User: The target is the large ribosomal subunit protein eL33 from Aeropyrum, possibly just one domain of it.

Target sequence: MARARGVVLGYRRGTNTQYPQHALVKLLLDDPRKAGLYVSGIAFYRDRYGNVYKGRVLRLHGRRGGVVVVKFNPPLPGQATGGVVEVVKAGGDG

Starting minibinder: GGLVVESVDEFFRLLVRAFRAGDEEGMERAFEALFDAMEEDPEAFAEIDDMDFDELDAYLRRELGLSRRERRRFKNKYYQLMYEFYIYRRPRRQ

Predicted structure:
């Protein structure tokens, strides 16, 4: 199982579009081009109270920088920006 | 031999029973059995990875009769264990 840490950059917003809360997460990878390995993976955010939020990695965001779109439900709290997310994907290298 | 979880419903029944009894070791054993079952038949348990907060909430209310307070407390503990098993306790598979 592949694992990576990431940082919440912010949230996607459509001007008049009803999107589920989609977080932008920068994966902290030595090679940002490997971010695609985590698409369809599971993301976890743990707040300062110990509450864990679960999300799914939907797709890459942009073409560089190692950023993915993660759908969290329940949505992350507002203060999650700058926080750490753990992402796992089955079938990764050890 | 040993405990085998054969379905998502059986997993949740075991987990909720342990939760209501305050039996954290029982909850951990249910997760261990889940991971063993996922190893043998990942597709039969794919719903575990896909189920979001609202789907879980509806399931707990509908199938297991948990109160609003119980559902919140259970979900918090469930996601904490999920984080622990997916991030820290899951053995490497290679």
């Amino acid at each position: 199982m592949a694992r990576a840490r990431g940082v919440v950059l912010g949230y996607r917003r459509g001007t008049n579009t009803q999107y589920p809360q989609h977080a932008l997460v920068k994966l902290l990878l030595d090679d940002p081009r490997k971010a695609g390995l985590y698409v369809s993976g599971i993301a976890f955010y743990r707040d300062r109270y110990g509450n864990v939020y679960k999300g799914r990695v939907l797709r890459l965001h942009g073409r560089r920088g190692g950023v993915v779109v993660v759908k969290f439900n329940p949505p992350l709290p507002g203060q999650a920006t700058g926080g750490v997310v753990e992402v796992v994907k089955a079938g990764g290298d050890g | 031999g040993g405990l085998v979880v054969e379905s998502v419903d059986e997993f949740f029944r075991l987990l909720v029973r342990a939760f209501r009894a305050g039996d954290e070791e029982g909850m951990e054993r249910a997760f261990e059995a889940l991971f063993d079952a996922m190893e043998e038949d990942p597709e039969a348990f794919a719903e575990i990875d896909d189920m979001d907060f609202d789907e879980l909430d509806a399931y707990l209310r509908r199938e297991l009769g948990l109160s609003r307070r119980e559902r919140r407390r259970f979900k918090n503990k469930y996601y904490q264990l999920m984080y622990e098993f997916y991030i820290y306790r899951r053995p490497r598979r290679q």

Where does the binder sit?

Advisor: It lies across the target's strands. Binder helix 5 covers a nonpolar patch formed by target I42, F44 and V52, while the stretch from helix 3 into helix 4 meets target K54, R56, N73 and P74. All structures and binding outcomes here are computed estimates, and none has been measured. Each variant mutates the binder and is compared with the reference, the best design so far.

User: D49 in helix 3 touches target I42 and makes backbone hydrogen bonds with K54 and R56. F53 in helix 4 rests on target N73 and P74, and Y79 in helix 5 on target V52 and K54. True or false: D49Q+F53R+Y79F strengthens predicted binding.

Advisor: False; predicted binding gets much weaker. No reliable complex emerges, and the loss cannot be assigned to any one mutation.

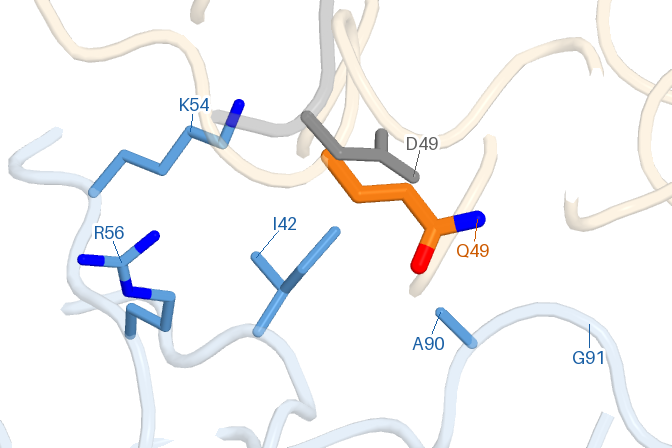
D49Q is shown with the old side chain gray, the new one orange, and target residues including I42, K54 and R56 blue. In every panel, a dashed line is a polar contact in that particular model; the description keeps to bonds found in a majority of the models.

User: Y86 in helix 5 lies against target I42 and F44. Judge the Y86R variant: does predicted binding drop?

Advisor: Yes, it drops sharply, and the binder has no dependable placement. A charged arginine is probably a poor substitute for a ring covering nonpolar residues.

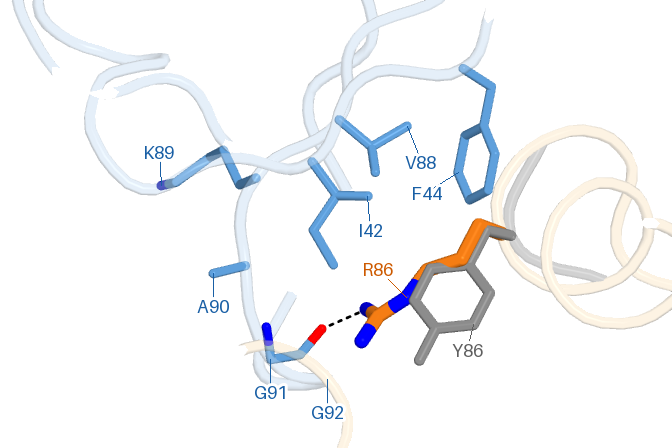
Y86R is shown with target residues including I42, F44 and V88.

User: Should I expect Y79W, which enlarges the ring on target V52 and K54, to boost binding?

Advisor: No, expect a steep decline. The binding geometry becomes uncertain, perhaps because tryptophan is too bulky for this spot.

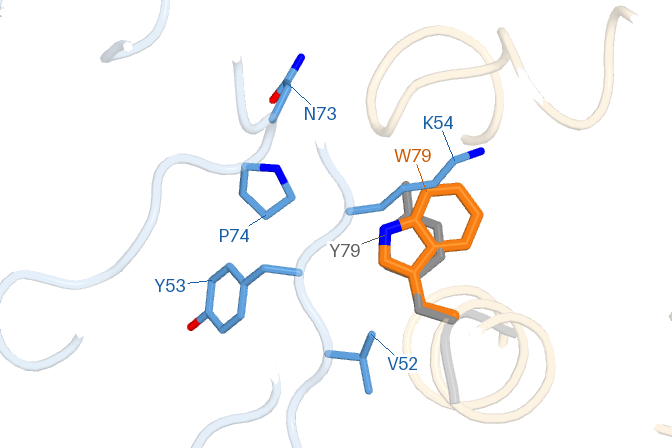
Y79W appears beside target residues including V52, Y53 and K54.

User: I48 in helix 3 makes a backbone hydrogen bond with target K54. True or false: I48T strengthens predicted binding.

Advisor: False; predicted binding gets weaker. T48 only grazes target K54, and the hydrogen bond is gone. Threonine is smaller and less suited to helices, so it may shift the backbone.

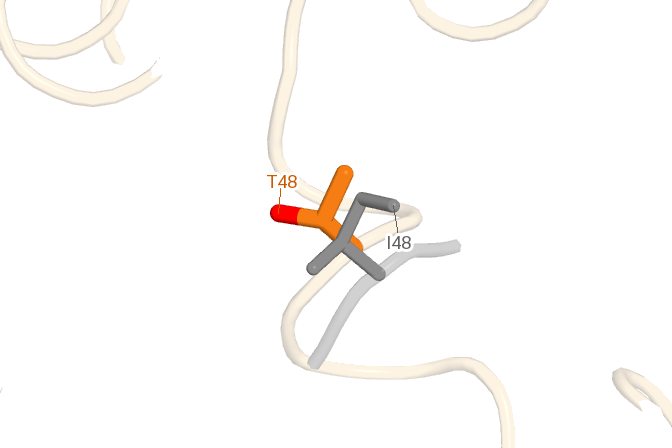
I48T is shown with no target residue close enough to draw.

User: M82 in helix 5 contacts target F44 and K54, while loop residue R92 has no steady target contact. Judge M82E+R92K: does predicted binding drop?

Advisor: Yes, it drops. E82 keeps both contacts and adds a salt bridge to target K54, but binder D49 loses its backbone hydrogen bond to that lysine. K92 stays uninvolved. The new charge may draw the lysine out of position, though M82E is not tested alone.

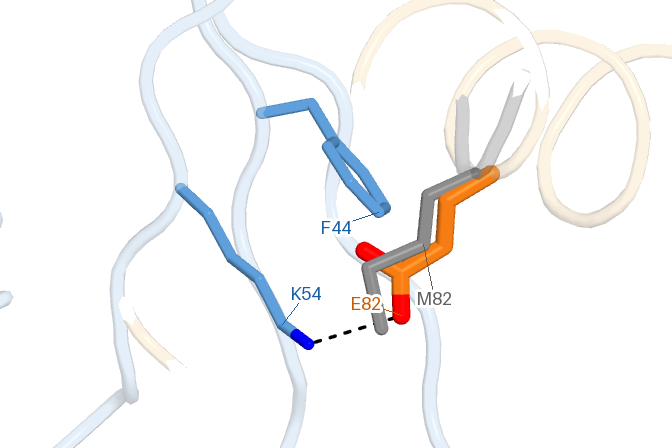
M82E is shown with target F44 and K54.

User: Y86M+Q94K replaces the ring on target I42 and F44, along with a terminal residue that makes no lasting contact. Should I expect a boost?

Advisor: No, expect a large decline, with no trustworthy pose. Losing the ring is the likelier cause, although the two mutations are not separated.

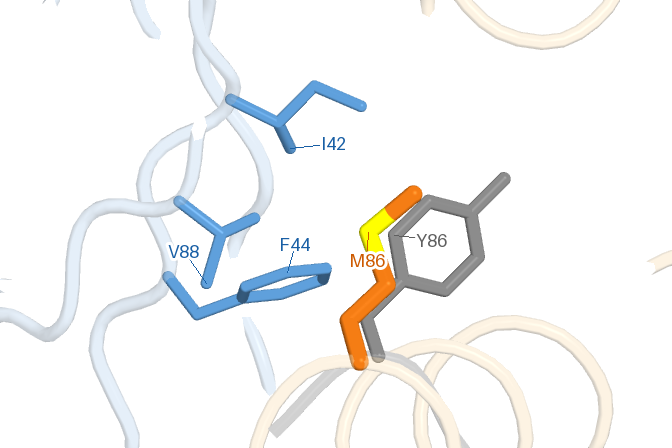
Y86M appears with target I42, F44 and V88.

User: True or false: Y79Q, replacing the tyrosine on target V52 and K54, strengthens predicted binding.

Advisor: False; predicted binding gets far weaker, and the binder cannot be placed reliably. Polar glutamine probably offers too little greasy surface to the valine and the lysine's hydrocarbon stem.

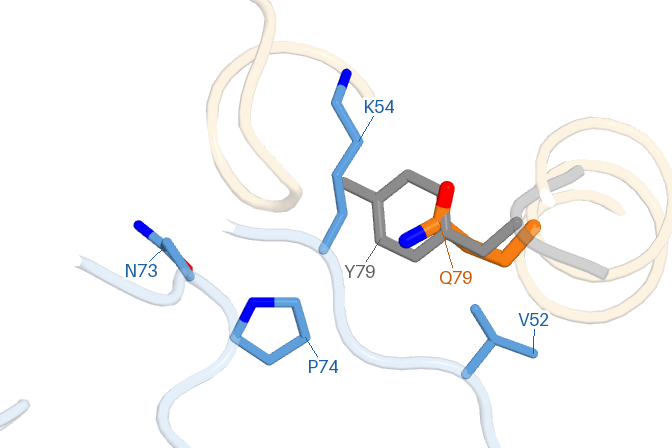
Y79Q is shown with target V52, K54, N73 and P74.

User: I87 in helix 5 touches target F44 and E86 and makes a backbone hydrogen bond with R3. Judge I87R: does predicted binding drop?

Advisor: Yes, it drops heavily, leaving no credible pose. Arginine could in principle pair with target E86, but its length and its charge near target R3 may outweigh that.

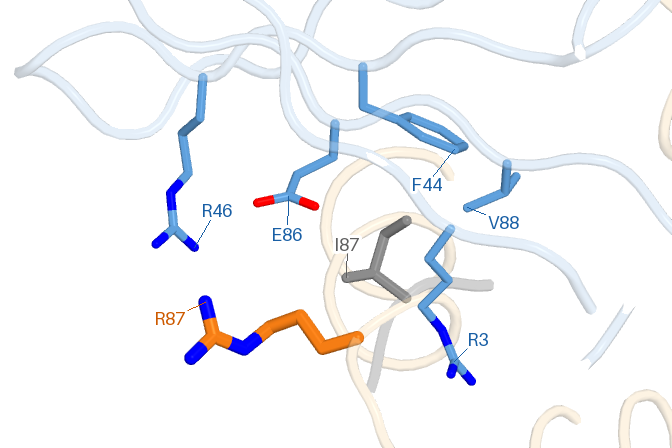
I87R appears among target R3, F44, R46, E86 and V88.

User: Should I expect I87V, which shortens that same side chain on target F44 and E86, to boost binding?

Advisor: Yes, a boost is likely, and this variant becomes the reference. V87 keeps the isoleucine's contacts and hydrogen bond, and also nestles against target R3. A smaller nonpolar group may let the helix settle more snugly.

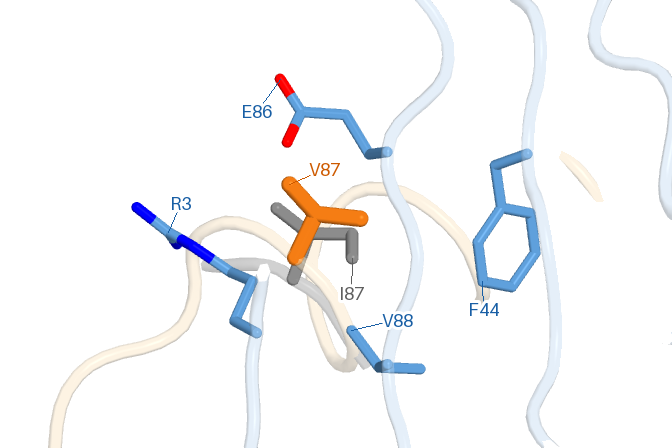
I87V is shown with target R3, F44, E86 and V88.

User: In this reference, F53 touches target P74, and Y83 in helix 5 contacts target F44, R46, V52 and E86. True or false: F53N+Y83F strengthens predicted binding.

Advisor: True, predicted binding improves, and both mutations join I87V in the reference. N53 reaches target N73 as well as P74, while F83 keeps the tyrosine's partners. Asparagine may suit the polar N73, or shedding the hydroxyl may make position 83 easier to bury; either could be responsible.

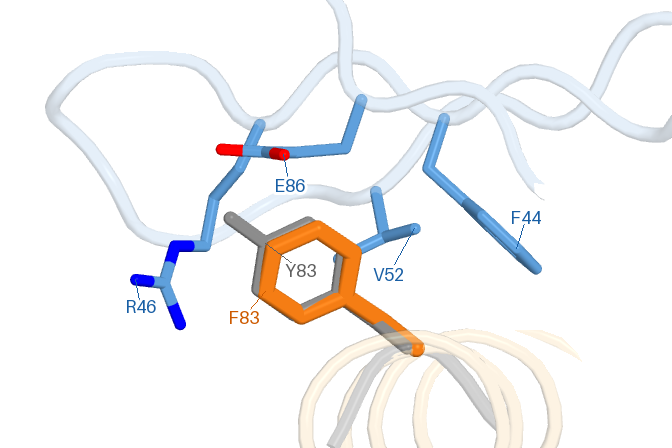
Y83F appears with target F44, R46, V52 and E86.

User: Judge Y79L, again at the tyrosine resting on target V52 and K54: does predicted binding drop?

Advisor: No, it holds about steady, and the reference keeps Y79. L79 touches the same residues, suggesting that a nonpolar side chain of suitable size can serve without a ring. Elsewhere, binder E84 gains a salt bridge to target R46, while binder Q80 and V87 lose their hydrogen bonds to target G50 and R3. These changes may offset each other.

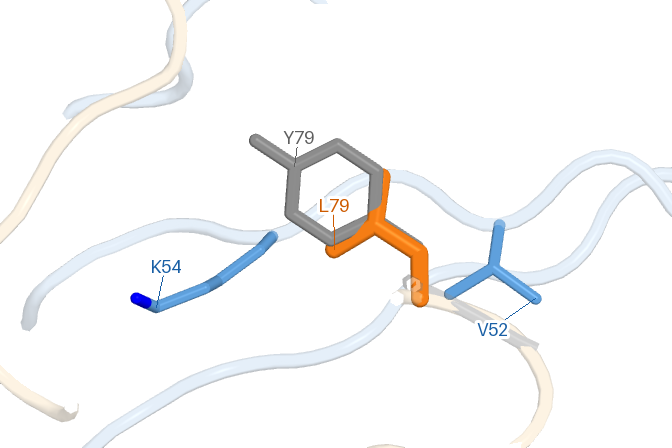
Y79L is shown with target V52 and K54.

User: R17 in helix 1 has no stable contact with the target. Should I expect R17E to boost binding?

Advisor: No, expect essentially no change, so R17 stays. E17 is also off the interface, which probably explains why reversing the charge matters little. A hydrogen bond appears between binder N76 and target N51 without evident benefit.

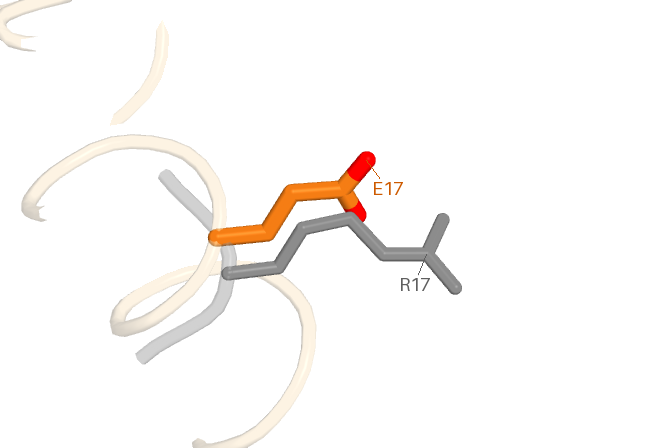
R17E appears with no target residue near enough to draw.

User: E43 in helix 3 has no steady target contact, loop residue D52 now just brushes target N73, and F83 contacts target F44, R46, V52 and E86. True or false: E43A+D52N+F83M strengthens predicted binding.

Advisor: True, predicted binding improves, and all three enter the reference. N52 sits more fully against target N73, M83 keeps the ring's partners, and A43 stays off the interface. Flexible methionine may mould to this mixed surface, and a neutral amide may suit N73, but no mutation can be credited alone.

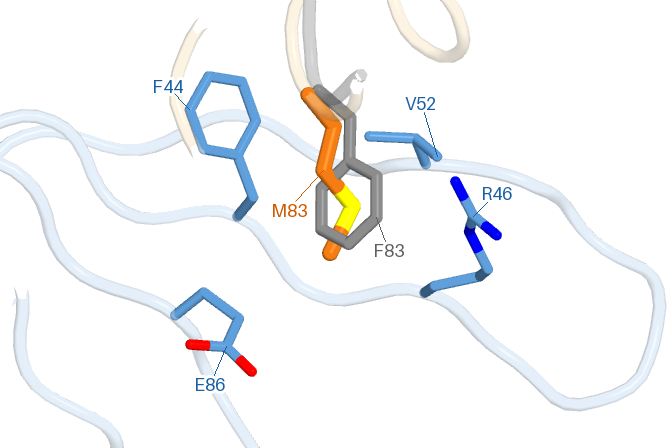
F83M is shown with target F44, R46, V52 and E86.

User: Loop residue M51 makes a backbone hydrogen bond with target K54, E63 in helix 4 has no lasting contact, and Y86 now covers target I42, F44 and V88. Judge M51L+E63V+Y86W: does predicted binding drop?

Advisor: Yes, it drops steeply. Without a reliable complex, the contacts cannot show which mutation does the damage.

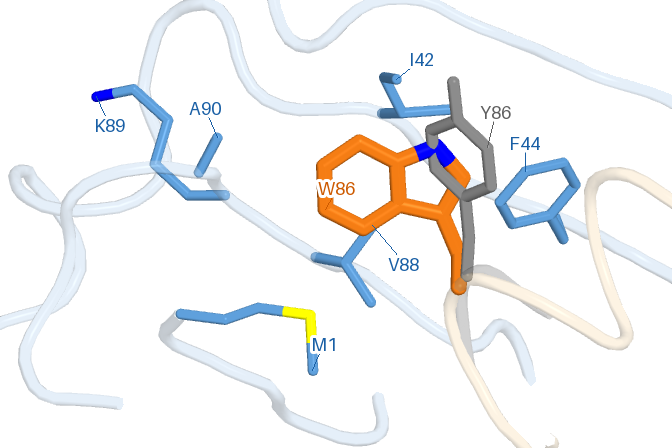
Y86W appears with target residues including I42, F44 and V88.

User: I48 has its backbone hydrogen bond with target K54, D50 in helix 3 forms a salt bridge with target R56, and M83 lies among target F44, R46, V52 and E86. Should I expect a boost from I48Y+D50E+M83F?

Advisor: No, expect a large decline, with no dependable pose. Phenylalanine at 83 is tolerated in an earlier reference, so suspicion falls on helix 3, where a bulky ring or a longer acid might upset the polar contacts.

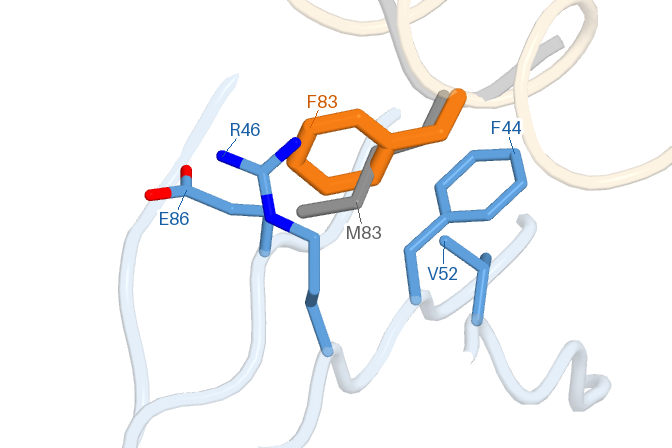
M83F is shown with target F44, R46, V52 and E86.

User: True or false: Y86W alone, replacing the tyrosine over target I42, F44 and V88, strengthens predicted binding.

Advisor: False; predicted binding gets weaker. W86 keeps target F44 and V88 but loses I42, so the larger ring seems to fit less well. The loss is milder than with M51L+E63V+Y86W, suggesting that M51L, E63V or both add harm there.

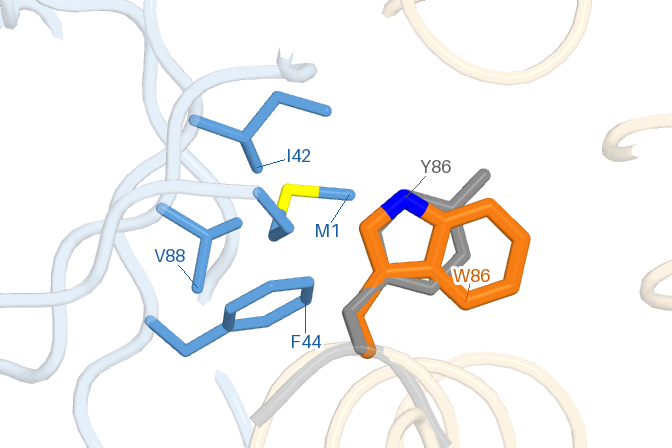
Y86W is shown with target M1, I42, F44 and V88.

User: In helix 5, N76 skims target N51, Y79 rests on target V52 and K54, and Y86 covers target I42, F44 and V88. Judge N76D+Y79F+Y86F: does predicted binding drop?

Advisor: Yes, it drops sharply, and no convincing pose remains. The new charge or either missing hydroxyl could matter. Y79F features in two heavy losses, but never alone, and the tolerance for leucine argues against a strict need for that hydroxyl.

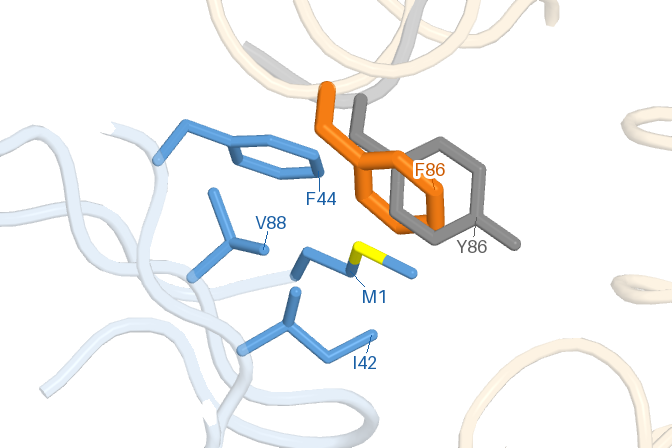
Y86F, with the variant laid onto the earlier design's pose, appears with target M1, I42, F44 and V88.

User: N53 touches target N73 and P74, and Q80 in helix 5 hydrogen-bonds to the backbone of target G50. Should I expect N53R+Q80F to boost binding?

Advisor: No, expect a decline. R53 keeps only target P74, and F80 trades the hydrogen bond for contact with target R46. Either lost interaction could account for the result.

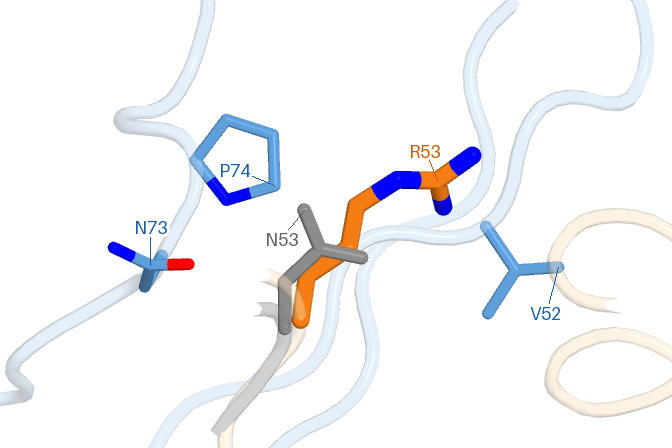
N53R is shown with target V52, N73 and P74.

User: True or false: Y79E, putting an acid where tyrosine meets target V52 and K54, strengthens predicted binding.

Advisor: False; predicted binding gets much weaker. E79 touches only target V52 and forms no salt bridge with K54. That lysine also loses its contact with binder M82 and its backbone hydrogen bond with binder D49. A nonpolar neighbour at 79 probably helps hold it in place.

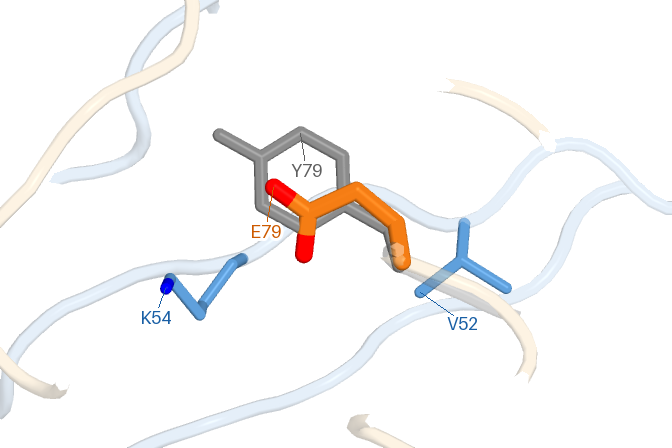
Y79E appears with target V52 and K54.

User: Which design is best overall?

Advisor: The one carrying E43A+D52N+F53N+Y83M+I87V. It is predicted to bind far better than the start, with a confidently modelled interface.

Final sequence: GGLVVESVDEFFRLLVRAFRAGDEEGMERAFEALFDAMEEDPAAFAEIDDMNNDELDAYLRRELGLSRRERRRFKNKYYQLMMEFYVYRRPRRQ

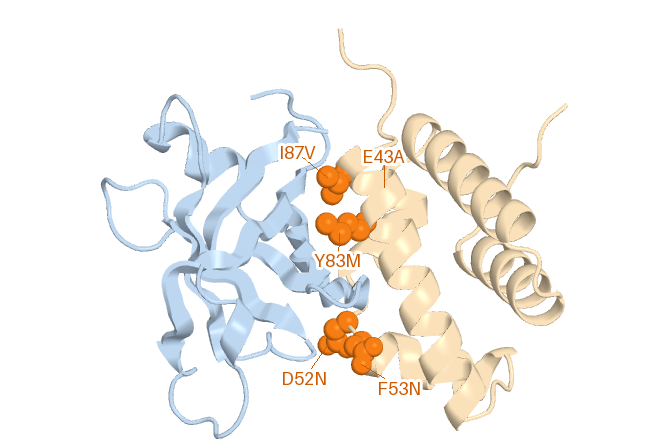
The whole final complex shows the target in pale blue and the binder in pale orange, with side chains that differ from the start as orange spheres.

User: What does this target want from a binder?

Advisor: The predictions favor a closely fitted, mostly nonpolar face on helix 5. That means tyrosine at binder position 86 over target I42, F44 and V88, tyrosine or leucine at 79 against target V52 and K54, and a compact valine at 87. Methionines at 82 and 83 complete the cover of target F44, though the evidence for them comes from combined mutations.

Around that face, they favor keeping the backbone hydrogen bonds of binder I48, D49 and M51 with target K54, the salt bridge from binder D50 to target R56, and the hydrogen bond from binder Q80 to target G50. Small polar residues at binder positions 52 to 54 appear to suit target N73.

They disfavor arginine at 86 or 87, tryptophan at 79 or 86, glutamine or glutamate at 79, and threonine at 48. An opposite charge nearby is no guarantee of gain: both variants that put glutamate on helix 5 beside target K54 lose a hydrogen bond to it and are predicted to bind more weakly.